User: The target is a Mov34/MPN/PAD-1 family protein from Oscillochloris.

Target sequence: MIRLAPHLAAEIARHAEATYPEECVGWLLGQFDGDTKIVQAVVAVPNRSTGDRRTQFRLDPHDYLQVDRQARSLGMEVVGCYHSHPNAPAHPSSHDRYGAAGGGPSFSFLIQALWAGRATTLQAWYRPDHEADFVAEALL

Starting minibinder: SEEEREIERLPLFLFFMLGLDPEELREEFRYARRFFRERGIRRVRQLSDESLSEVMRALERMR

Computed backbone of the complex, before any changes:
Amino acid sequence: MIRLAPHLAAEIARHAEATYPEECVGWLLGQFDGDTKIVQAVVAVPNRSTGDRRTQFRLDPHDYLQVDRQARSLGMEVVGCYHSHPNAPAHPSSHDRYGAAGGGPSFSFLIQALWAGRATTLQAWYRPDHEADFVAEALL
Amino acid sequence: SEEEREIERLPLFLFFMLGLDPEELREEFRYARRFFRERGIRRVRQLSDESLSEVMRALERMR
Repeated sequence: MIRLAPHLAAEIARHAEATYPEECVGWLLGQFDGDTKIVQAVVAVPNRSTGDRRTQFRLDPHDYLQVDRQARSLGMEVVGCYHSHPNAPAHPSSHDRYGAAGGGPSFSFLIQALWAGRATTLQAWYRPDHEADFVAEALL
Repeated sequence: SEEEREIERLPLFLFFMLGLDPEELREEFRYARRFFRERGIRRVRQLSDESLSEVMRALERMR
């Protein structure tokens, strides 16, 4: 499962609403407590897609290296990422399915749905391995 | 196998971030996997900015 304090969920919602109608993206930093991910910070990053950002997002792998180094210096790890779905449900798309494989079950994907510019449902997902489909993760 | 899954984690994660489909871009995926394997890079912690830039530029040239 993954634990996300209300103020961090609000940061994700604000980032998603500010980026609407384009997809936003960011990293989740925190700690592992057994199988539970405890989110301690969210890091907004630019959506690097050169295509239609209303329906896709891209991450800069150099941003990831930098975020990973910063997390370690603060005693944290990258435990997942988030992105938004403008006017679409908080369910993984076919494009989302290719990436999660690299993280395994210890990497969470949060999806923030928006409808008419307002953040609505936030859902968490993970993949057991790169060949498995997304599994819903308990978000507390 | 477990070893094959471990070898593919980093290239799959790279493709995720770049929004690339490894099944549509099989040549590119094989290149990325070989790139990391030849350099002994299995984890993000082992990846330098220079090596990352090198593999990203190569993937872009292949497309």

Model: All structures and changes in binding discussed here are computed predictions, with no measurement to confirm them.

User: What does L52G do to the binder?

Model: It is predicted to impair binding severely. L52, in the binder's third helix, rests against target P61, H62 and L65, and with glycine there is no reliable bound structure. Removing the side chain probably empties that contact and may loosen the helix too. The starting sequence remains the working design.

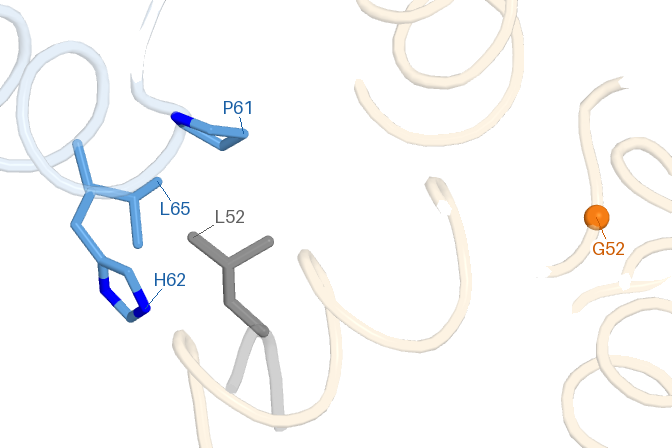
L52G laid onto the earlier pose beside target P61, H62 and L65, with the old side chain gray, the new one orange and target residues blue. Each close-up shows one of several predicted models, with close polar atoms joined by dashes; some don't hold up in repeat predictions, and the text doesn't count them.

User: How about F13L+R45K?

Model: This design outperforms the start in silico and becomes the working design. In the first helix, F13 lies against target W27, Y64 and F107, and leucine keeps the latter two. In a loop, K45 still touches target R72, but without the close approach of like charges seen with arginine. Binder V44 and L47 gain contacts with target D68 and L65, while binder E23 comes near the similarly charged target E131. Reduced repulsion at R72 or a better hydrophobic fit could explain the gain, but neither mutation is isolated.

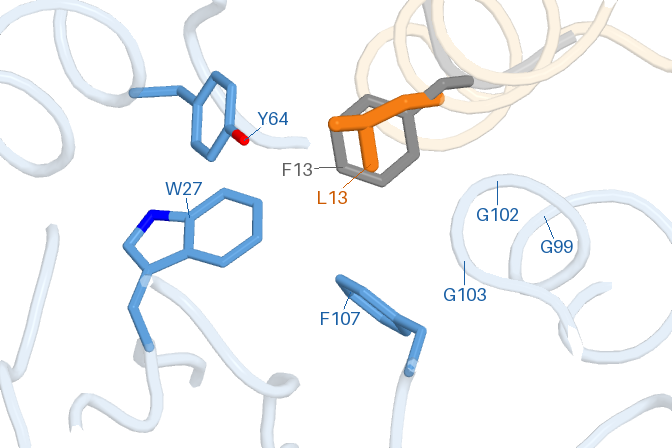
F13L with target W27, Y64 and F107.

User: And L52N?

Model: It is expected to be a much weaker binder than the working design, and no dependable pose emerges. Asparagine is close to leucine in size but polar. Together with the glycine result, this suggests that the patch at target P61, H62 and L65 needs nonpolar bulk. L52 stays.

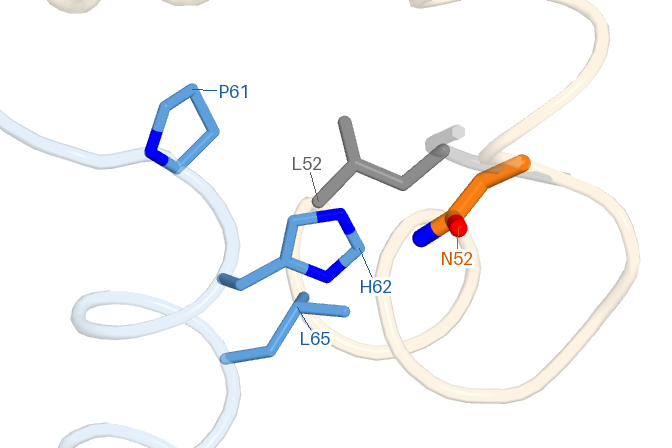
L52N laid onto the earlier pose, with target P61, H62 and L65.

User: What comes of S48L+D49Q?

Model: The pair is far inferior by the score and is dropped. D49, in the third helix, hydrogen bonds to target H62 and forms a salt bridge with target R69. Glutamine keeps only a hydrogen bond to R69, while loop residue 48 just grazes the target as either serine or leucine. Binder M17 also loses its backbone hydrogen bond to target L59. Losing the charge pair is a plausible cause, though S48L may contribute.

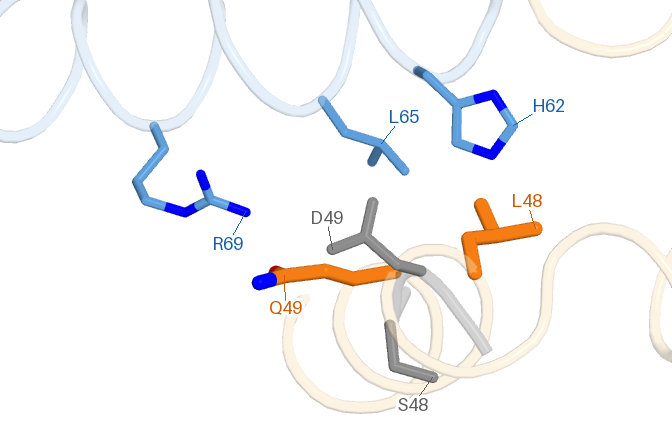
S48L+D49Q with target H62, L65 and R69.

User: What about E23F+K45Q?

Model: Predicted binding is essentially unchanged, so the working design stands. F23 removes a negative charge from a binder loop near target E131 but only brushes that residue and H130. Q45 touches target R72 as lysine does. Unless the effects cancel, neither charge seems to matter much.

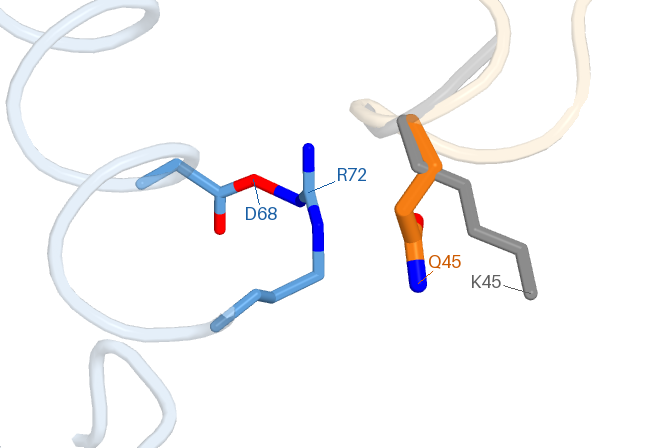
K45Q with target D68 and R72.

User: How does M17K fare?

Model: It is expected to hurt badly and is not kept. M17, in the first helix, nestles among target W27, L59, P61 and Y64, and its backbone hydrogen bonds to that of L59. With lysine the binder shifts, and residue 17 has only P61 and a backbone hydrogen bond to target R58. Binder L12, L14 and F16 lose contacts as well. The likely reason is that this hydrophobic site accommodates a charge poorly.

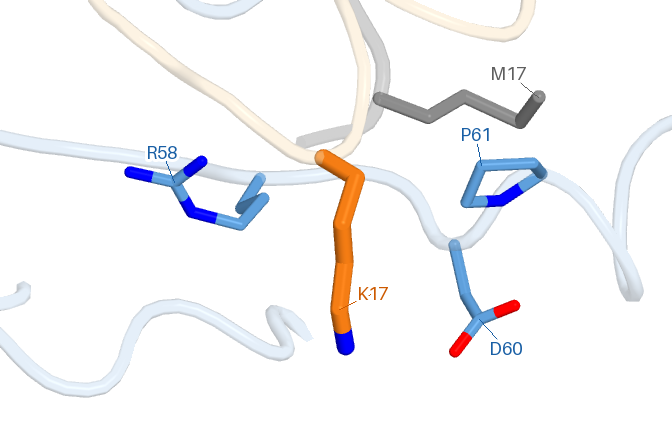
M17K with the old binder laid onto the new pose, near target R58, D60 and P61.

User: What happens with E23Y?

Model: It performs about the same in silico and is not carried forward. Tyrosine removes the like-charge pairing with target E131 and hydrogen bonds to the backbone of target H130. That bond may be too exposed to solvent to add much, and position 23 again looks tolerant.

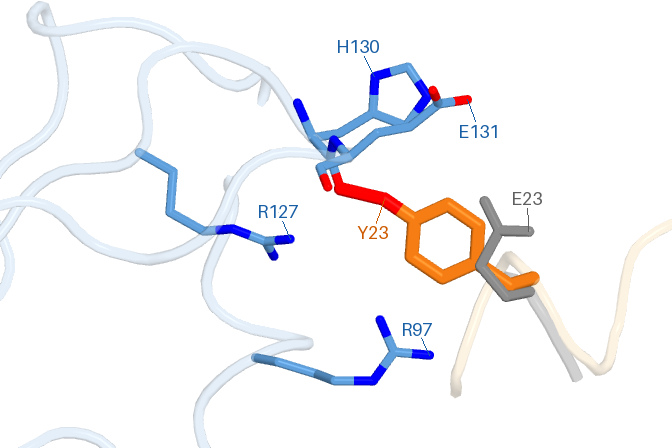
E23Y with target R97, R127, H130 and E131.

User: And L12M?

Model: The two designs are level by the score, so L12 stays. In the first helix, leucine touches target H130, and methionine reaches target A101 and G102 as well. The extra contact brings no predicted gain, perhaps because it is shallow and requires ordering a more flexible side chain.

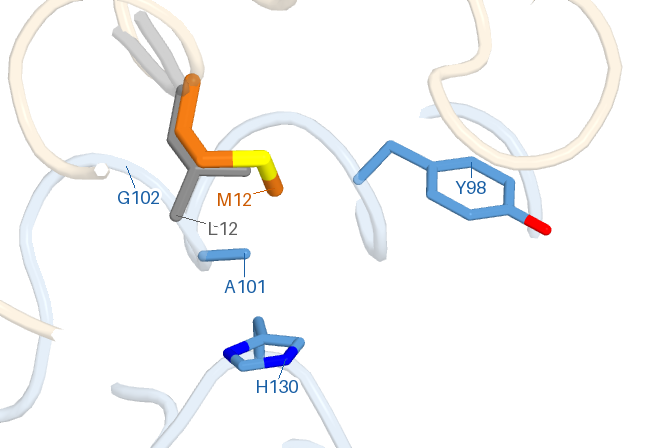
L12M with target Y98, A101, G102 and H130.

User: What does R9H+M17V do?

Model: It underperforms by a wide margin in silico and is discarded. No trustworthy pose is found. In the working design, R9 of the first helix only skims target G102 and G103, whereas M17 fills the site at target W27, L59, P61 and Y64. Valine is shorter and less suited to a helix, which makes it the likelier cause, but the effect of R9H cannot be separated out.

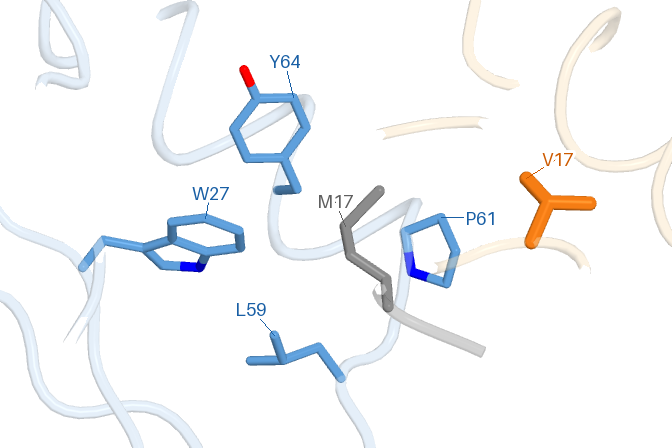
M17V laid onto the earlier pose, with target W27, L59, P61 and Y64.

User: How about V44P?

Model: V44P is predicted to improve binding, and it joins F13L+R45K in the working design. This loop residue sits against target Y64 and D68 both before and after, so the contacts alone do not explain the gain. Proline restricts the backbone and may hold the loop in a shape suited to binding.

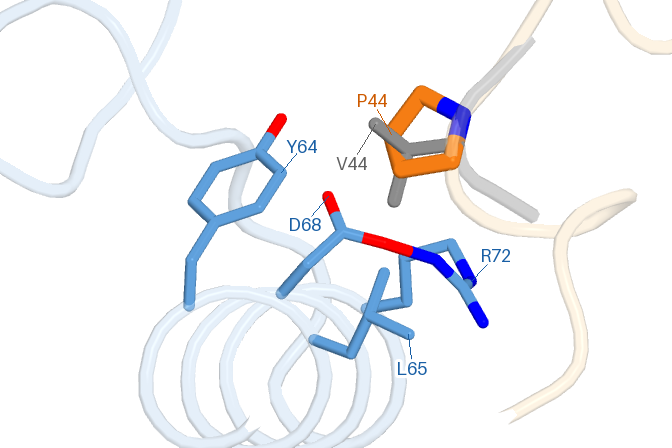
V44P with target Y64, L65, D68 and R72.

User: What is the effect of F16Y+L20N?

Model: This is expected to be a far weaker binder, so neither mutation is kept. F16, in the first helix, is surrounded by target F57, L59, C81, Y98, G99 and F109. The binder shifts, and tyrosine ends up against target W27, L59 and P61, with a backbone hydrogen bond to R58. Loop residue 20 loses its light touch on target Y98. The largely nonpolar pocket may have no place for a hydroxyl, although L20N could share responsibility.

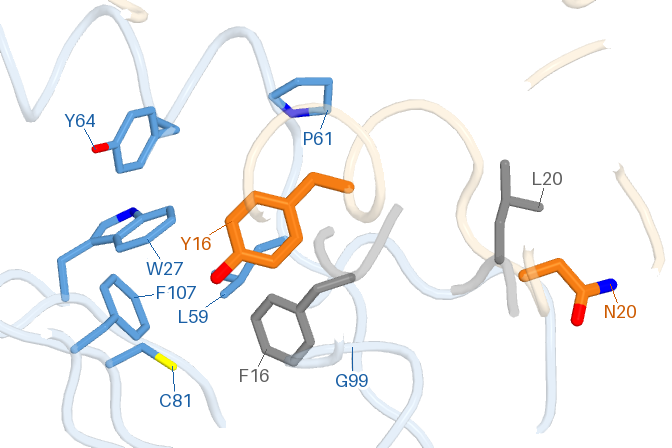
F16Y+L20N with target W27, L59, P61, Y64, C81 and F107.

User: And R5E+S51E?

Model: It is expected neither to help nor to hurt, and the working design is unchanged. R5, in the first helix, has only a glancing contact with target P105, which glutamate gives up. Position 51, in the third helix, makes no lasting contact either way. Both probably lie far enough outside the interface to accept a negative charge.

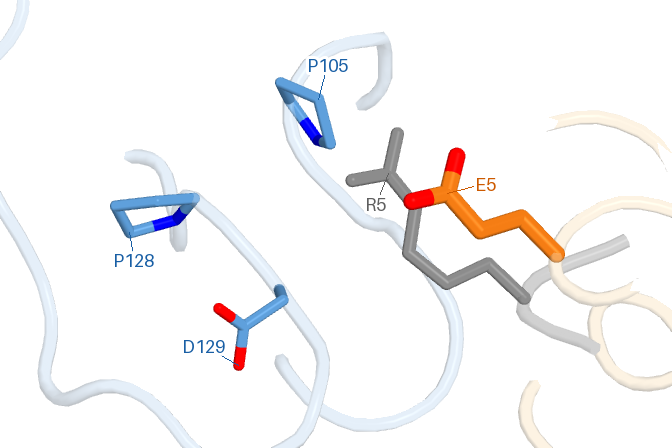
R5E with target P105, P128 and D129.

User: What about L10F?

Model: It is predicted to impair binding sharply, so L10 stays. This first-helix leucine only grazes target Y64, and phenylalanine makes no persistent target contact. So small a change in contacts does not account for the drop. The larger ring might disturb the binder's own packing.

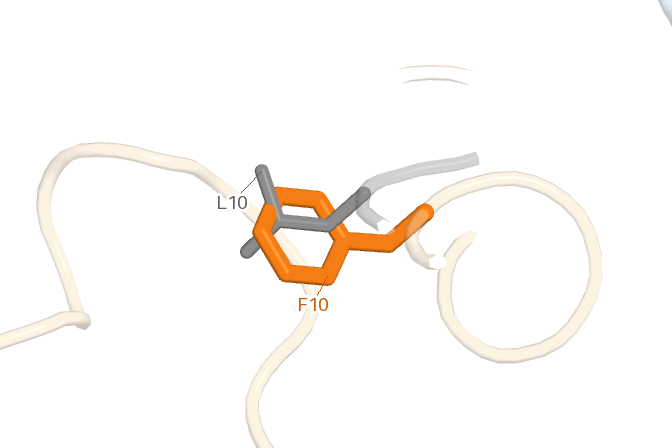
L10F with the old binder laid onto the new pose and no target residue close enough to be drawn.

User: How does E8F do?

Model: It is markedly inferior by the score and is set aside. E8, in the first helix, makes only faint contact with target H130, yet the phenylalanine design has no reliable pose. The contacts offer little explanation, though glutamate may help stabilize the helix through nearby binder arginines.

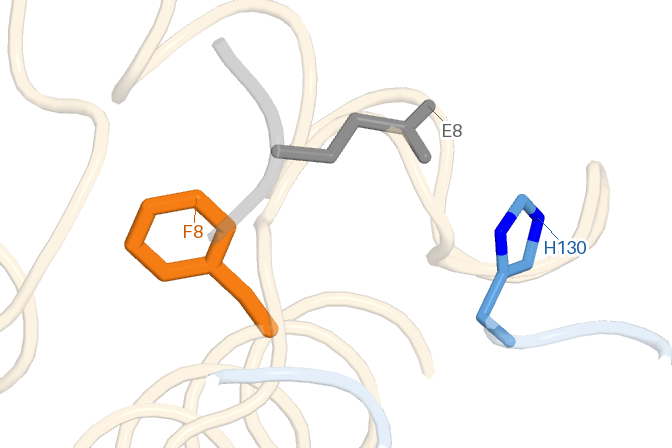
E8F laid onto the earlier pose, with target H130.

User: And Y31F?

Model: It is expected to bind about as well as the working design, which keeps Y31. Neither residue at this position in the second helix has a lasting contact with the target, so the hydroxyl appears dispensable.

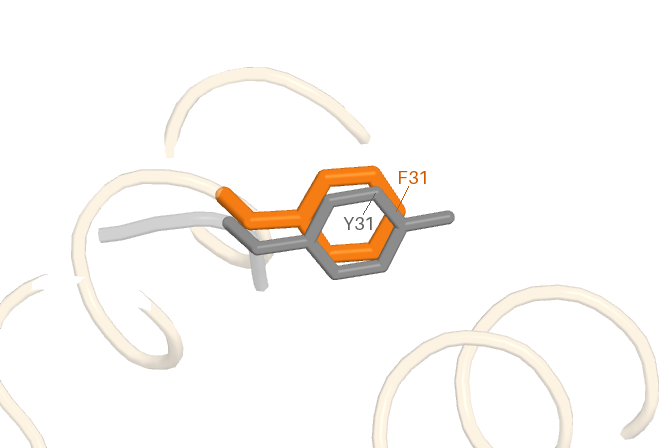
Y31F, with no target residue close enough to be drawn.

User: What does E8F+L47I give?

Model: The combination underperforms heavily in silico and is not adopted. F8 has no stable target contact, and loop residue 47 still touches target L65. Elsewhere, binder R9 loses target G102, binder P44 loses target D68, and binder D49 loses its hydrogen bond to target H62. E8F alone already gives a large predicted loss, so this design says little about L47I.

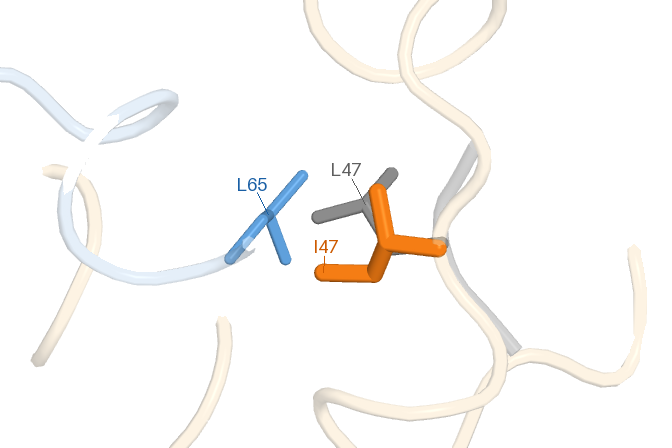
L47I, from E8F+L47I, with target L65.

User: How about R9T+L10F?

Model: It is expected to hurt considerably and is dropped. Threonine gives up the contact that R9 makes with target G102, while F10 now rests on target Y64. L10F fares poorly with or without that contact, which fits a problem within the binder. The share due to R9T is unknown.

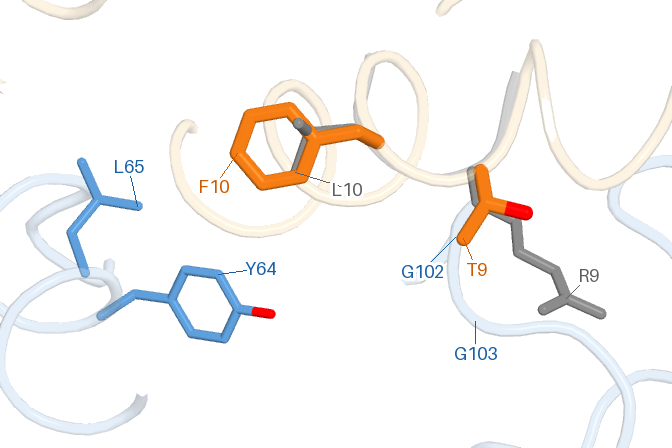
R9T+L10F with target Y64, L65, G102 and G103.

User: What happens with P22L?

Model: It is expected to be a much weaker binder, with no credible bound structure, so P22 stays. The proline sits in the loop after the first helix and only brushes target Y98. Its role is probably to shape that loop, next to binder D21, which leans on Y98.

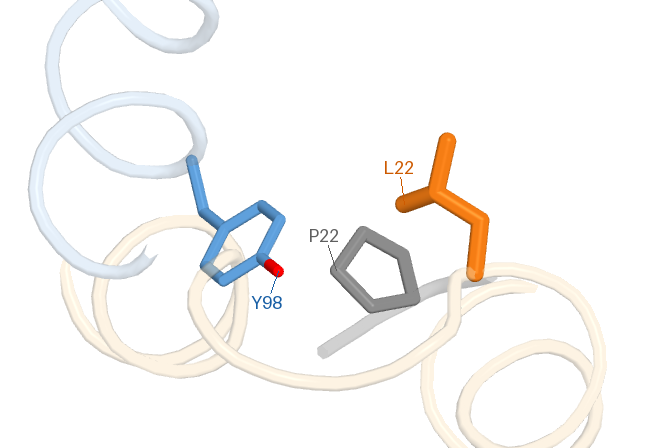
P22L laid onto the earlier pose, with target Y98.

User: And L47I on its own?

Model: It is predicted to impair binding, though less than E8F+L47I, and is not kept. Both leucine and isoleucine touch target L65, so no lost contact explains the result. Branching closer to the backbone may suit this loop less well.

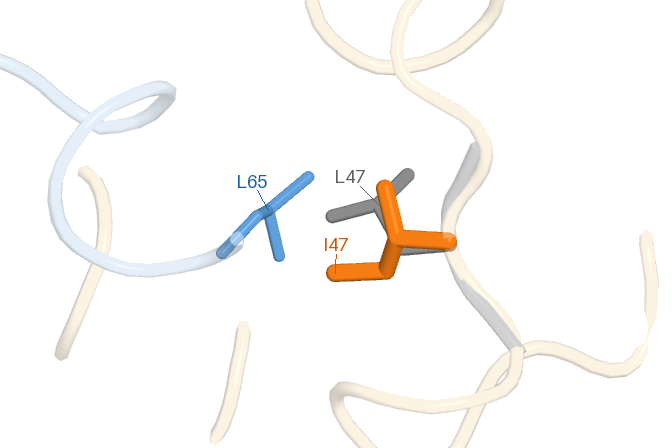
L47I with target L65.

User: Which design is best overall, and what does this target want?

Model: The best carries F13L+V44P+R45K. It outperforms the start in silico, and its interface is predicted with confidence.

Final sequence: SEEEREIERLPLLLFFMLGLDPEELREEFRYARRFFRERGIRRPKQLSDESLSEVMRALERMR

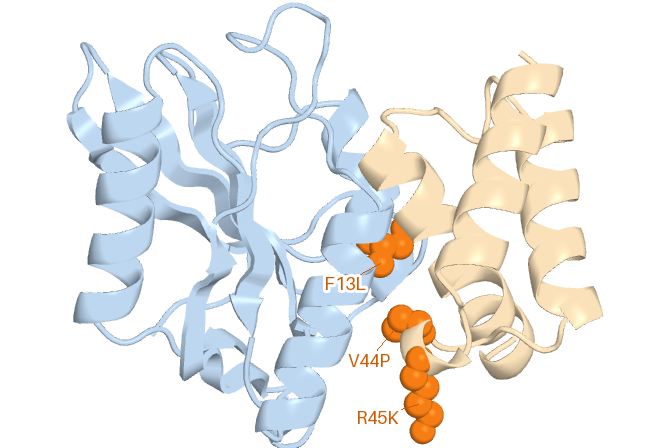
The whole final complex, with the target pale blue, the binder pale orange and the side chains that differ from the start as orange spheres.

The predictions favor a hydrophobic core on the binder's first helix. That means phenylalanine at 16 in the pocket around target F57, L59, C81 and F109, methionine at 17 against target W27, L59, P61 and Y64, and leucine at 13, which in the final model touches W27 and Y64. In the third helix they favor nonpolar bulk at 52, against target P61, H62 and L65, and aspartate at 49 to pair with H62 and R69. The evidence for 13, 16 and 49 comes only from paired mutations.

In the loops, the predictions favor proline at 22 and 44 and leucine at 47, with lysine or glutamine at 45 beside target R72. Binder positions 5, 12, 23, 31 and 51 tolerate the substitutions tried, without predicted gain. They argue against a charged or short side chain at 17, glycine or a polar residue at 52, and phenylalanine at 8 or 10, even though those last two positions hardly meet the target.